# A nanobody against a plasmid stabilization system family protein

Our target is a plasmid stabilization system family protein from the Rhizobium/Agrobacterium group.

Target sequence: MTRPLIIHPDAAGELNDLYDYIAERSGSDRAWSYVSAVKSFLADLCAYPERGSLRSGAVDGLRIIGFRRRLSIAFVAREGDVLVLGFFYAGRNIDAALLDQRANPTEGP

Starting nanobody, numbered sequentially along the chain: QVQLQESGGGLVQPGGSLRLSCAASGSVSSILSMGWYRQPPGKQREWVATILFQVIPRYADSVKGRFAISRDNAKNTVYLQMNDLKPEDTAVYYCNAEYLSGDSWGQGTQVTVSS

This is the structural model for those sequences.
């Protein structure tokens, strides 16, 4: 049974920011090629979701995997799906509190 | 399973504008991209526009600069703003939602551009 891929809305926003960053510097065709390659990589990830580095901490089951050395992809492999929690480009710090919020949305206080 | 419902089609004069809507319901969190295709009379369905990861737009050359695709994340709805419409834009417009393992299609909405 193939797990569906789910991308958190804020993670999708980070991909859009990455698209804009690449388009500004290298043109829209190169930006599109890059994000299309990320999509293909995420499809492969759903076939083998126990890849990457498992991280202990606030987010249970959090994994980090690199794409072309400049992009870190944060995700969890859940029973029913693979949830992408964030994209961190060009050495941006991986924000564990942010990822916990995205993985475990609550009513809040 | 995603269900798609288009609206906003109709009859419009050349140079006019229409805004198509596509509301998605069901397993909407699994959608990777949404887009619009059209089937002109007597012709095959052709791609019009896509919004990848719900945020990154791309257009067919024939509509670039005249059409704009956008998304309302809160409503799970994608829009196609069609400006400067021409008789060649006459077609049934179909919404498409893509997942890893396939896609879903709407029923279509008729757009007719004529004097």

The structures and binding effects here are all computed, not measured, and they could be mistaken.

## Side chains of CDR2 and CDR3

We begin with L52I, in the binder's CDR2, and predicted binding is far weaker than for the starting nanobody, our first template. Leu52 rests against Trp32 on a target helix, whereas the isoleucine version cannot be placed reliably on the target. Both side chains are hydrophobic and equal in size, so the likely issue is shape: isoleucine branches right next to the backbone.

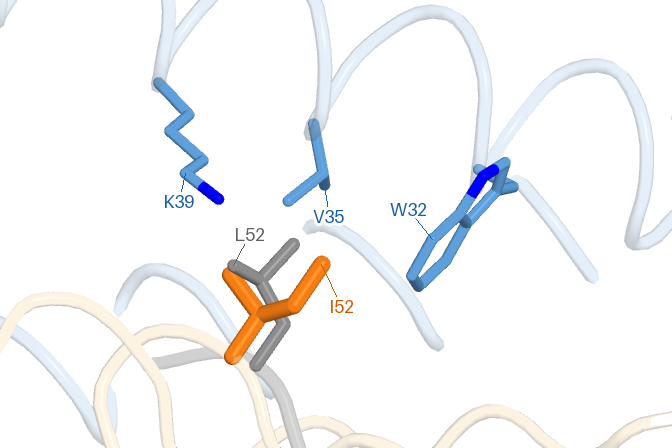
L52I, with the old side chain in gray, the new one in orange, and target residues Trp32, Val35 and Lys39 in blue. Here and below, any dashes link polar atoms that lie close in one sampled model; some don't hold up in repeat predictions, and the text doesn't count them.

Now take the same swap in CDR3, L100I. This design ranks higher and becomes the template. Leu100 lies against the target's Leu5, Ala43 and Cys46, where a strand meets a helix. Ile100 keeps those partners and also reaches Leu42, which suggests that its branching suits this largely nonpolar patch.

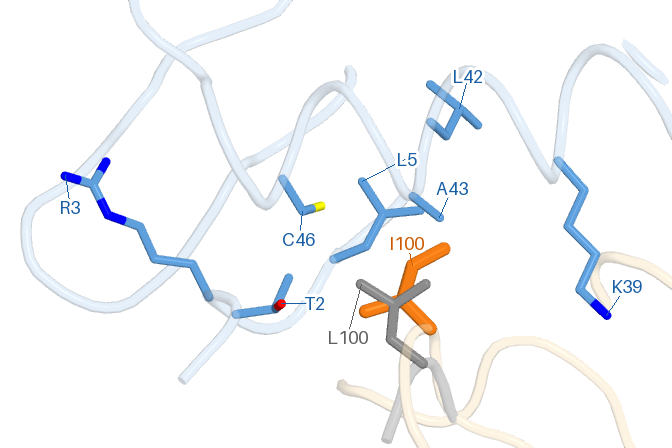
L100I among target residues including Leu5, Leu42, Ala43 and Cys46.

Back in CDR2, R58K is predicted to be strongly deleterious. Arg58 forms a salt bridge with the target's Asp29 and leans on Trp32. With lysine, no dependable binding arrangement emerges. The positive charge is preserved, so perhaps this particular template relies on arginine's broad, flat guanidinium group, but we have no new contacts to check that against.

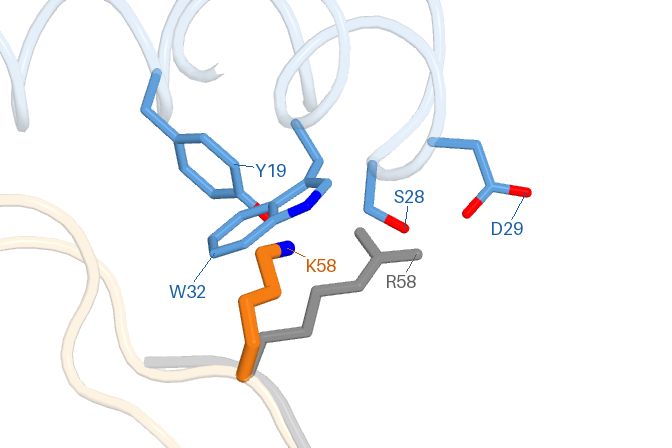
R58K laid onto the earlier design's pose, with target residues Tyr19, Ser28, Asp29 and Trp32.

## CDR1 and the nonpolar patches

The edit S29G, in CDR1, is predicted to be neutral, so the template keeps its serine. Ser29 only grazes the target's strand at Leu5 and Ile6, and glycine does likewise, so the hydroxyl seems to contribute little. Notice that the binder's Ile100 loses its contact with target Leu42 at no apparent cost. That contact alone may not explain isoleucine's advantage.

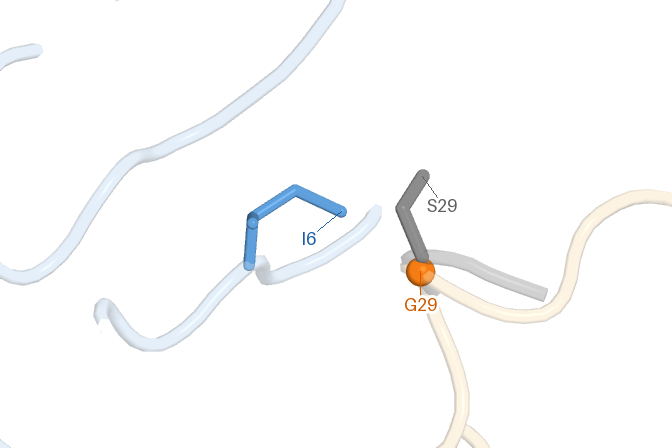
S29G beside the target's Ile6.

What about L52Q? It ranks far below the template. Where leucine meets the target's Trp32, we now have a polar amide, and the modelled complex becomes uncertain. A plausible reading is that glutamine would have to shed water here without finding good hydrogen bonds in return.

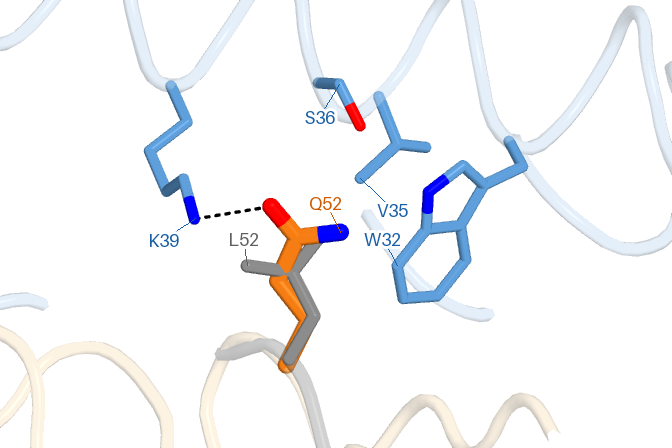
L52Q with target residues Trp32, Val35, Ser36 and Lys39.

The next design carries S30I/I100E, and its predicted binding is much weaker. In the template, Ser30 brushes the target's Pro4 and Leu5, while Ile100 sits among Leu5, Leu42, Ala43 and Cys46. The edited nanobody finds no convincing position on the target. A negative charge in that nonpolar patch is the natural suspect, although we cannot separate it from the added bulk at position 30.

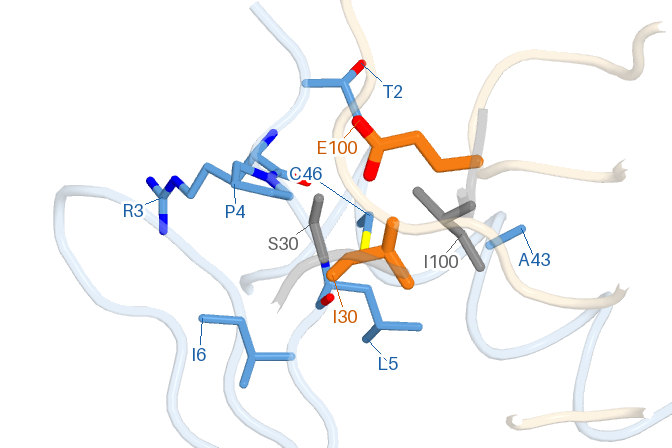
S30I/I100E with target residues including Pro4, Leu5, Ile6, Ala43 and Cys46.

## Around the target's Lys39

With E98L, in CDR3, the design ranks far lower. Glu98 makes a salt bridge to the target's Lys39, and once leucine replaces it, the prediction no longer settles on a complex. Leucine could touch the lysine's hydrocarbon stem but cannot balance its charge, which is probably what this site needs.

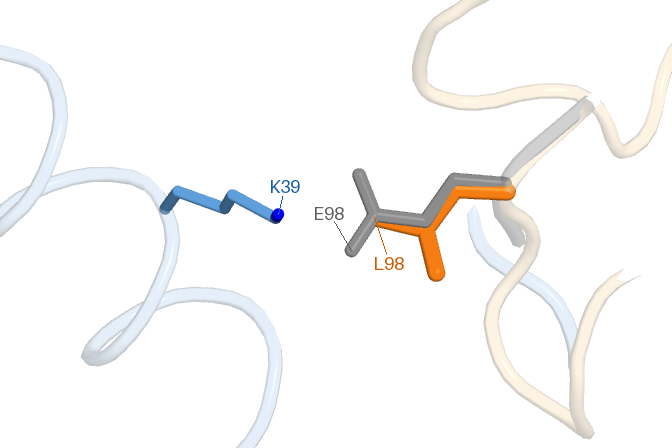
E98L superimposed on the earlier design's pose, next to the target's Lys39.

Moving to CDR2, F53Q is predicted to be highly deleterious. The ring of Phe53 nestles against Ile7 on the target's strand and against Leu15 and Lys39 on its helices. The glutamine version yields no trustworthy structure of the pair. We can infer that a smaller, polar side chain is a poor substitute in this hydrophobic hollow.

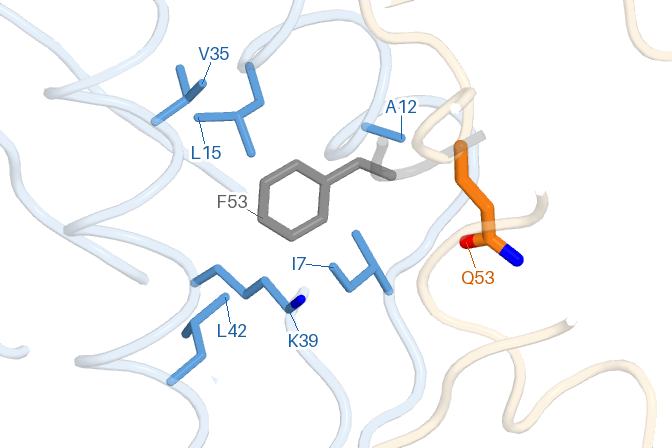
F53Q laid onto the earlier design's pose, with target residues including Ile7, Leu15 and Lys39.

At the same position we have F53I, and predicted binding is again far weaker. The contacts with target Ile7, Leu15 and Lys39 give way to a complex too uncertain to interpret. Since isoleucine is thoroughly nonpolar, hydrophobicity alone appears insufficient. Taken together, the glutamine and isoleucine results point to the size and flatness of the aromatic ring.

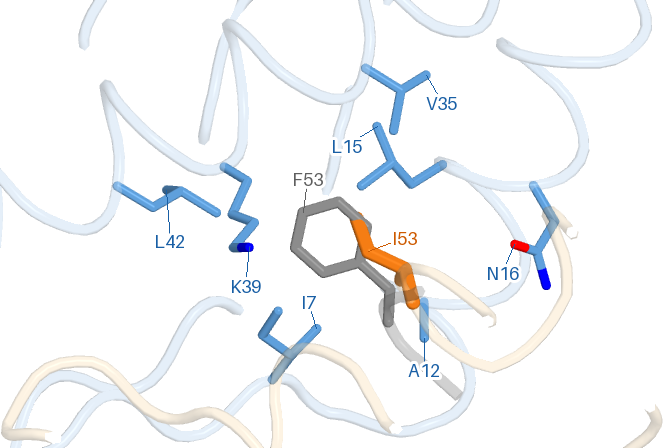
F53I surrounded by target residues including Ile7, Leu15, Lys39 and Leu42.

The pair I56M/E98Q ranks much lower than the template. Ile56 fits among the target's Asn16, Tyr19, Trp32 and Val35, and Glu98 pairs with Lys39. After the edits, we cannot tell where the nanobody would sit. Methionine trades a compact branch for a flexible chain, and glutamine keeps roughly glutamate's shape without its charge. Either change, or both, could be responsible.

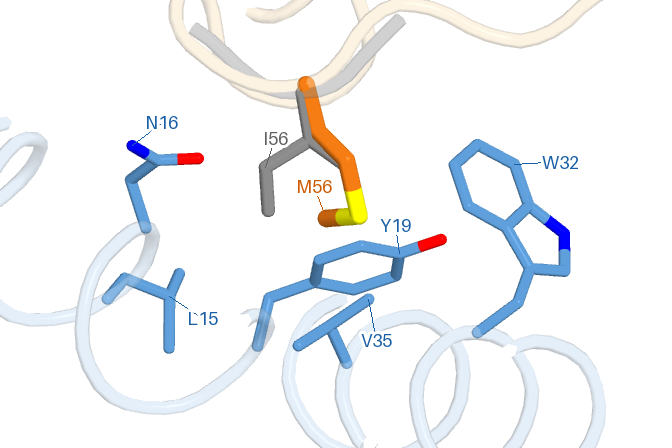
I56M overlaid on the earlier design's pose, with target residues Leu15, Asn16, Tyr19, Trp32 and Val35.

## The helical face from Tyr19 to Lys39

Next is P57K, in CDR2, which is predicted to be beneficial and joins L100I in the template. Pro57 has no consistent contact with the target, and Lys57 only skims Tyr19. The larger changes are nearby: binder Thr50 now meets target Trp32, binder Leu52 reaches Lys39, and binder Ile56 reaches Leu15. Meanwhile, Ile100 lets go of the target's Leu5 and Leu42. Proline restricts the backbone, so replacing it may let CDR2 settle more closely against the helices.

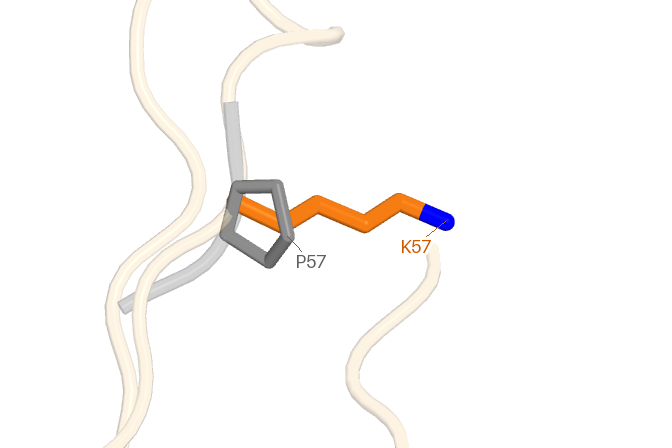
P57K, with no target residue near enough to be drawn.

On this template, E98Y makes predicted binding far weaker. Tyrosine still lies against the target's Lys39, and the binder's Phe53 gains a contact with Leu42, but the salt bridge is gone. This agrees with the leucine result: touching Lys39 seems to be no replacement for pairing with its charge.

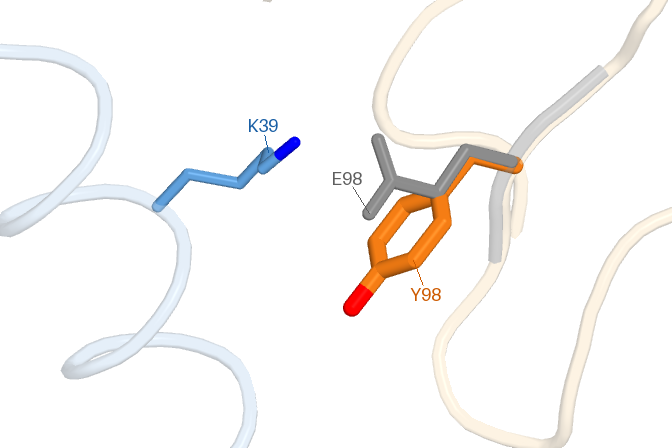
E98Y beside the target's Lys39.

The design with R58V ranks far lower. Valine keeps arginine's contact with the target's Trp32 and adds Tyr19, but it cannot form the salt bridge to Asp29. The binder's Leu52 also loses the contact it has in this template with target Val35. Nonpolar packing at position 58 apparently does not make up for the missing charge pair.

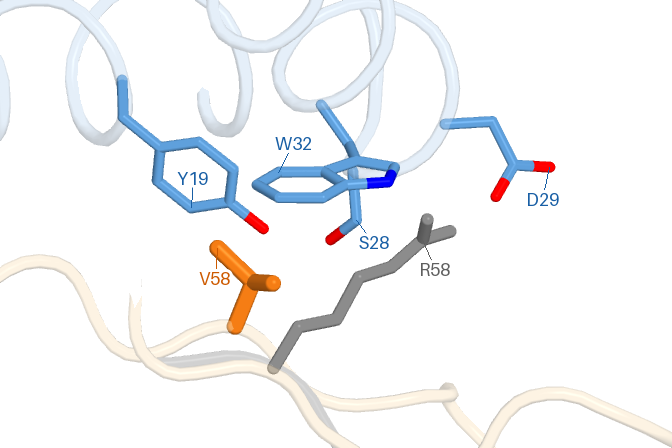
R58V with target residues Tyr19, Ser28, Asp29 and Trp32.

Now consider L52M, which is predicted to be deleterious. By this stage Leu52 touches the target's Trp32, Val35 and Lys39. Methionine retains all of them and adds Ser36, while the binder's Phe53 picks up Leu42. The contacts, then, do not explain the decline. Possibly the more flexible methionine pays more to be held still, or fits less snugly.

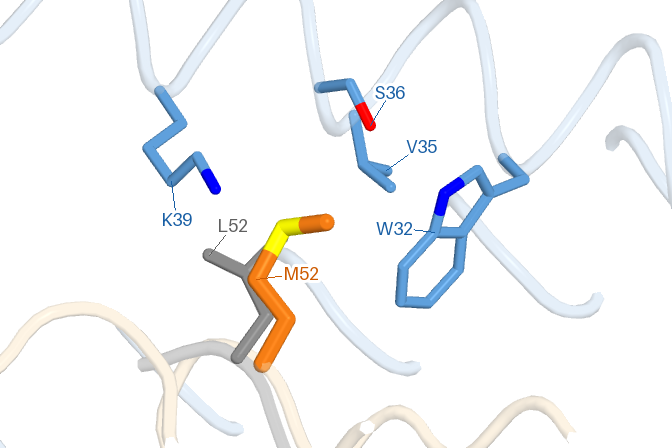
L52M against target residues Trp32, Val35, Ser36 and Lys39.

## Near the target's N-terminus

With S29A/I100G, predicted binding is weaker. Ala29, like serine, makes only glancing contact with the target's strand. Gly100 gives up isoleucine's hold on target Ala43 and Cys46, leaving a faint touch on Ala43. New contacts from binder Ser30 to Pro4, Leu32 to Ala43 and Phe53 to Leu42 do not compensate. The missing side chain at position 100 is the likelier cause, though neither edit is tested alone.

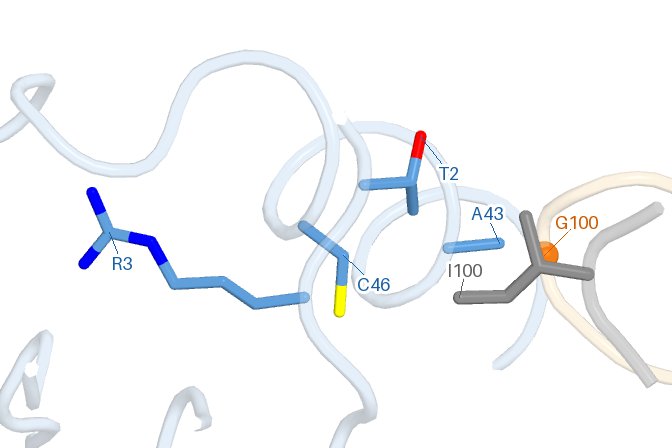
I100G with target residues Thr2, Arg3, Ala43 and Cys46.

Then comes I100M, which ranks about level with the template, so isoleucine stays. Methionine preserves the contacts with the target's Ala43 and Cys46 and extends to Thr2 and Pro4 in the N-terminal loop. This site seems to accept different hydrophobic shapes, and the longer reach brings no evident gain.

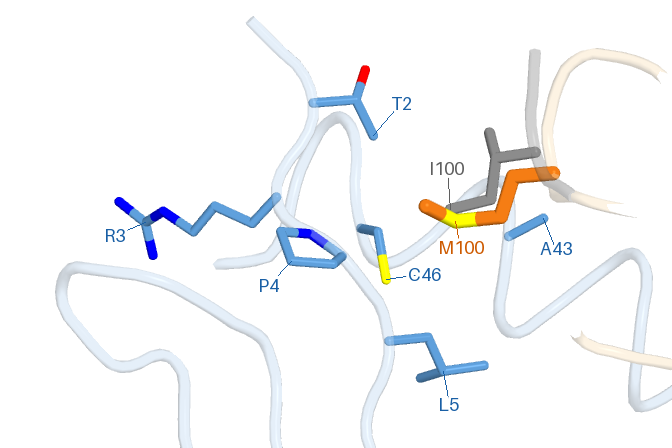
I100M among target residues including Thr2, Pro4, Ala43 and Cys46.

## The target's strand and the Trp32 helix

The combination S29I/R58K is predicted to be beneficial, and both edits enter the template. Where Ser29 merely brushes the target, Ile29 sits against Pro4 and Ile6, a natural match for a nonpolar side chain. Lys58 keeps both the salt bridge to target Asp29 and the contact with Trp32, and the binder's Phe53 gains Leu5.

Remember that R58K alone ranks far lower on the earlier template. Here it is accompanied by Ile29 and Lys57, either of which may help the interface accommodate it. The new CDR1 packing is an appealing explanation for the gain, but no design isolates it.

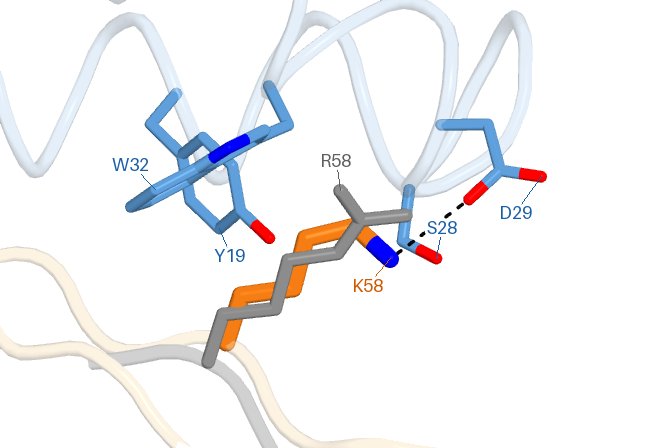
R58K with target residues Tyr19, Ser28, Asp29 and Trp32.

We return to L52M on the updated template, and it again ranks lower. Methionine adds the target's Ser36 to leucine's contacts with Trp32, Val35 and Lys39, and this time the binder's Phe53 loses Leu5. The same outcome in different backgrounds suggests a preference for leucine's shape, so Leu52 stays.

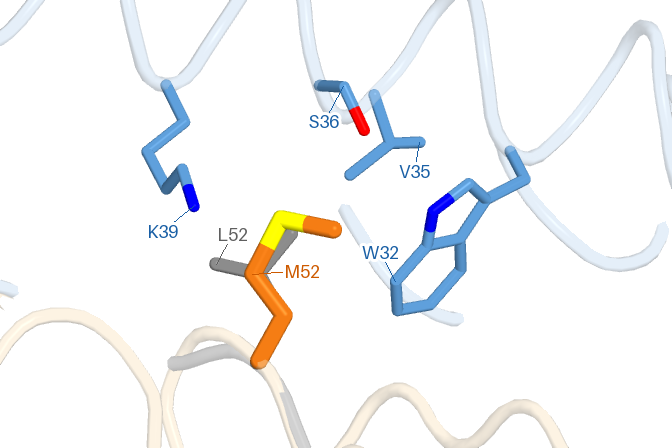
L52M alongside target residues Trp32, Val35, Ser36 and Lys39.

## The interface as a whole

The best design carries S29I/P57K/R58K/L100I. It ranks far above the starting nanobody, and its interface is predicted with confidence.

Final sequence: QVQLQESGGGLVQPGGSLRLSCAASGSVISILSMGWYRQPPGKQREWVATILFQVIKKYADSVKGRFAISRDNAKNTVYLQMNDLKPEDTAVYYCNAEYISGDSWGQGTQVTVSS

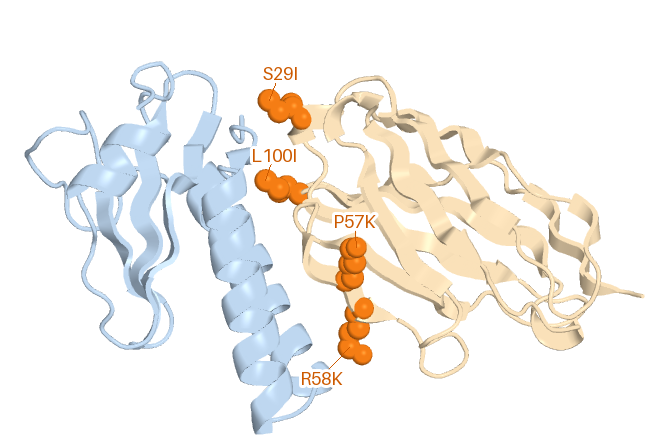
The whole final complex, with the target in pale blue, the binder in pale orange, and the side chains that differ from the start as orange spheres.

So what does this target want from a binder? The predictions favor a hydrophobic center supplied by CDR2. That means an aromatic Phe53 between the target's strand and helices, and leucine at position 52 against target Trp32, Val35 and Lys39. The binder's Thr50, Val55 and Ile56 extend this surface, with Leu32 contributing from CDR1, though none of these is tested alone.

They also favor complementary charges: glutamate at binder position 98 for the target's Lys39, and a positive side chain at position 58 for Asp29. Arginine serves there in the earlier templates, while lysine is supported only alongside Ile29 and Lys57.

Toward the edges, the preference is for isoleucine or methionine at binder position 100, against target Ala43 and Cys46, and for lysine over proline at position 57. Isoleucine at position 29, against target Pro4 and Ile6, probably helps too.

What the predictions discourage is removing either salt bridge, putting polar or differently shaped side chains at positions 52 and 53, and, less certainly, placing glutamate or glycine at position 100. In these models, extra contacts do not make up for a lost charge partner or a poorer fit.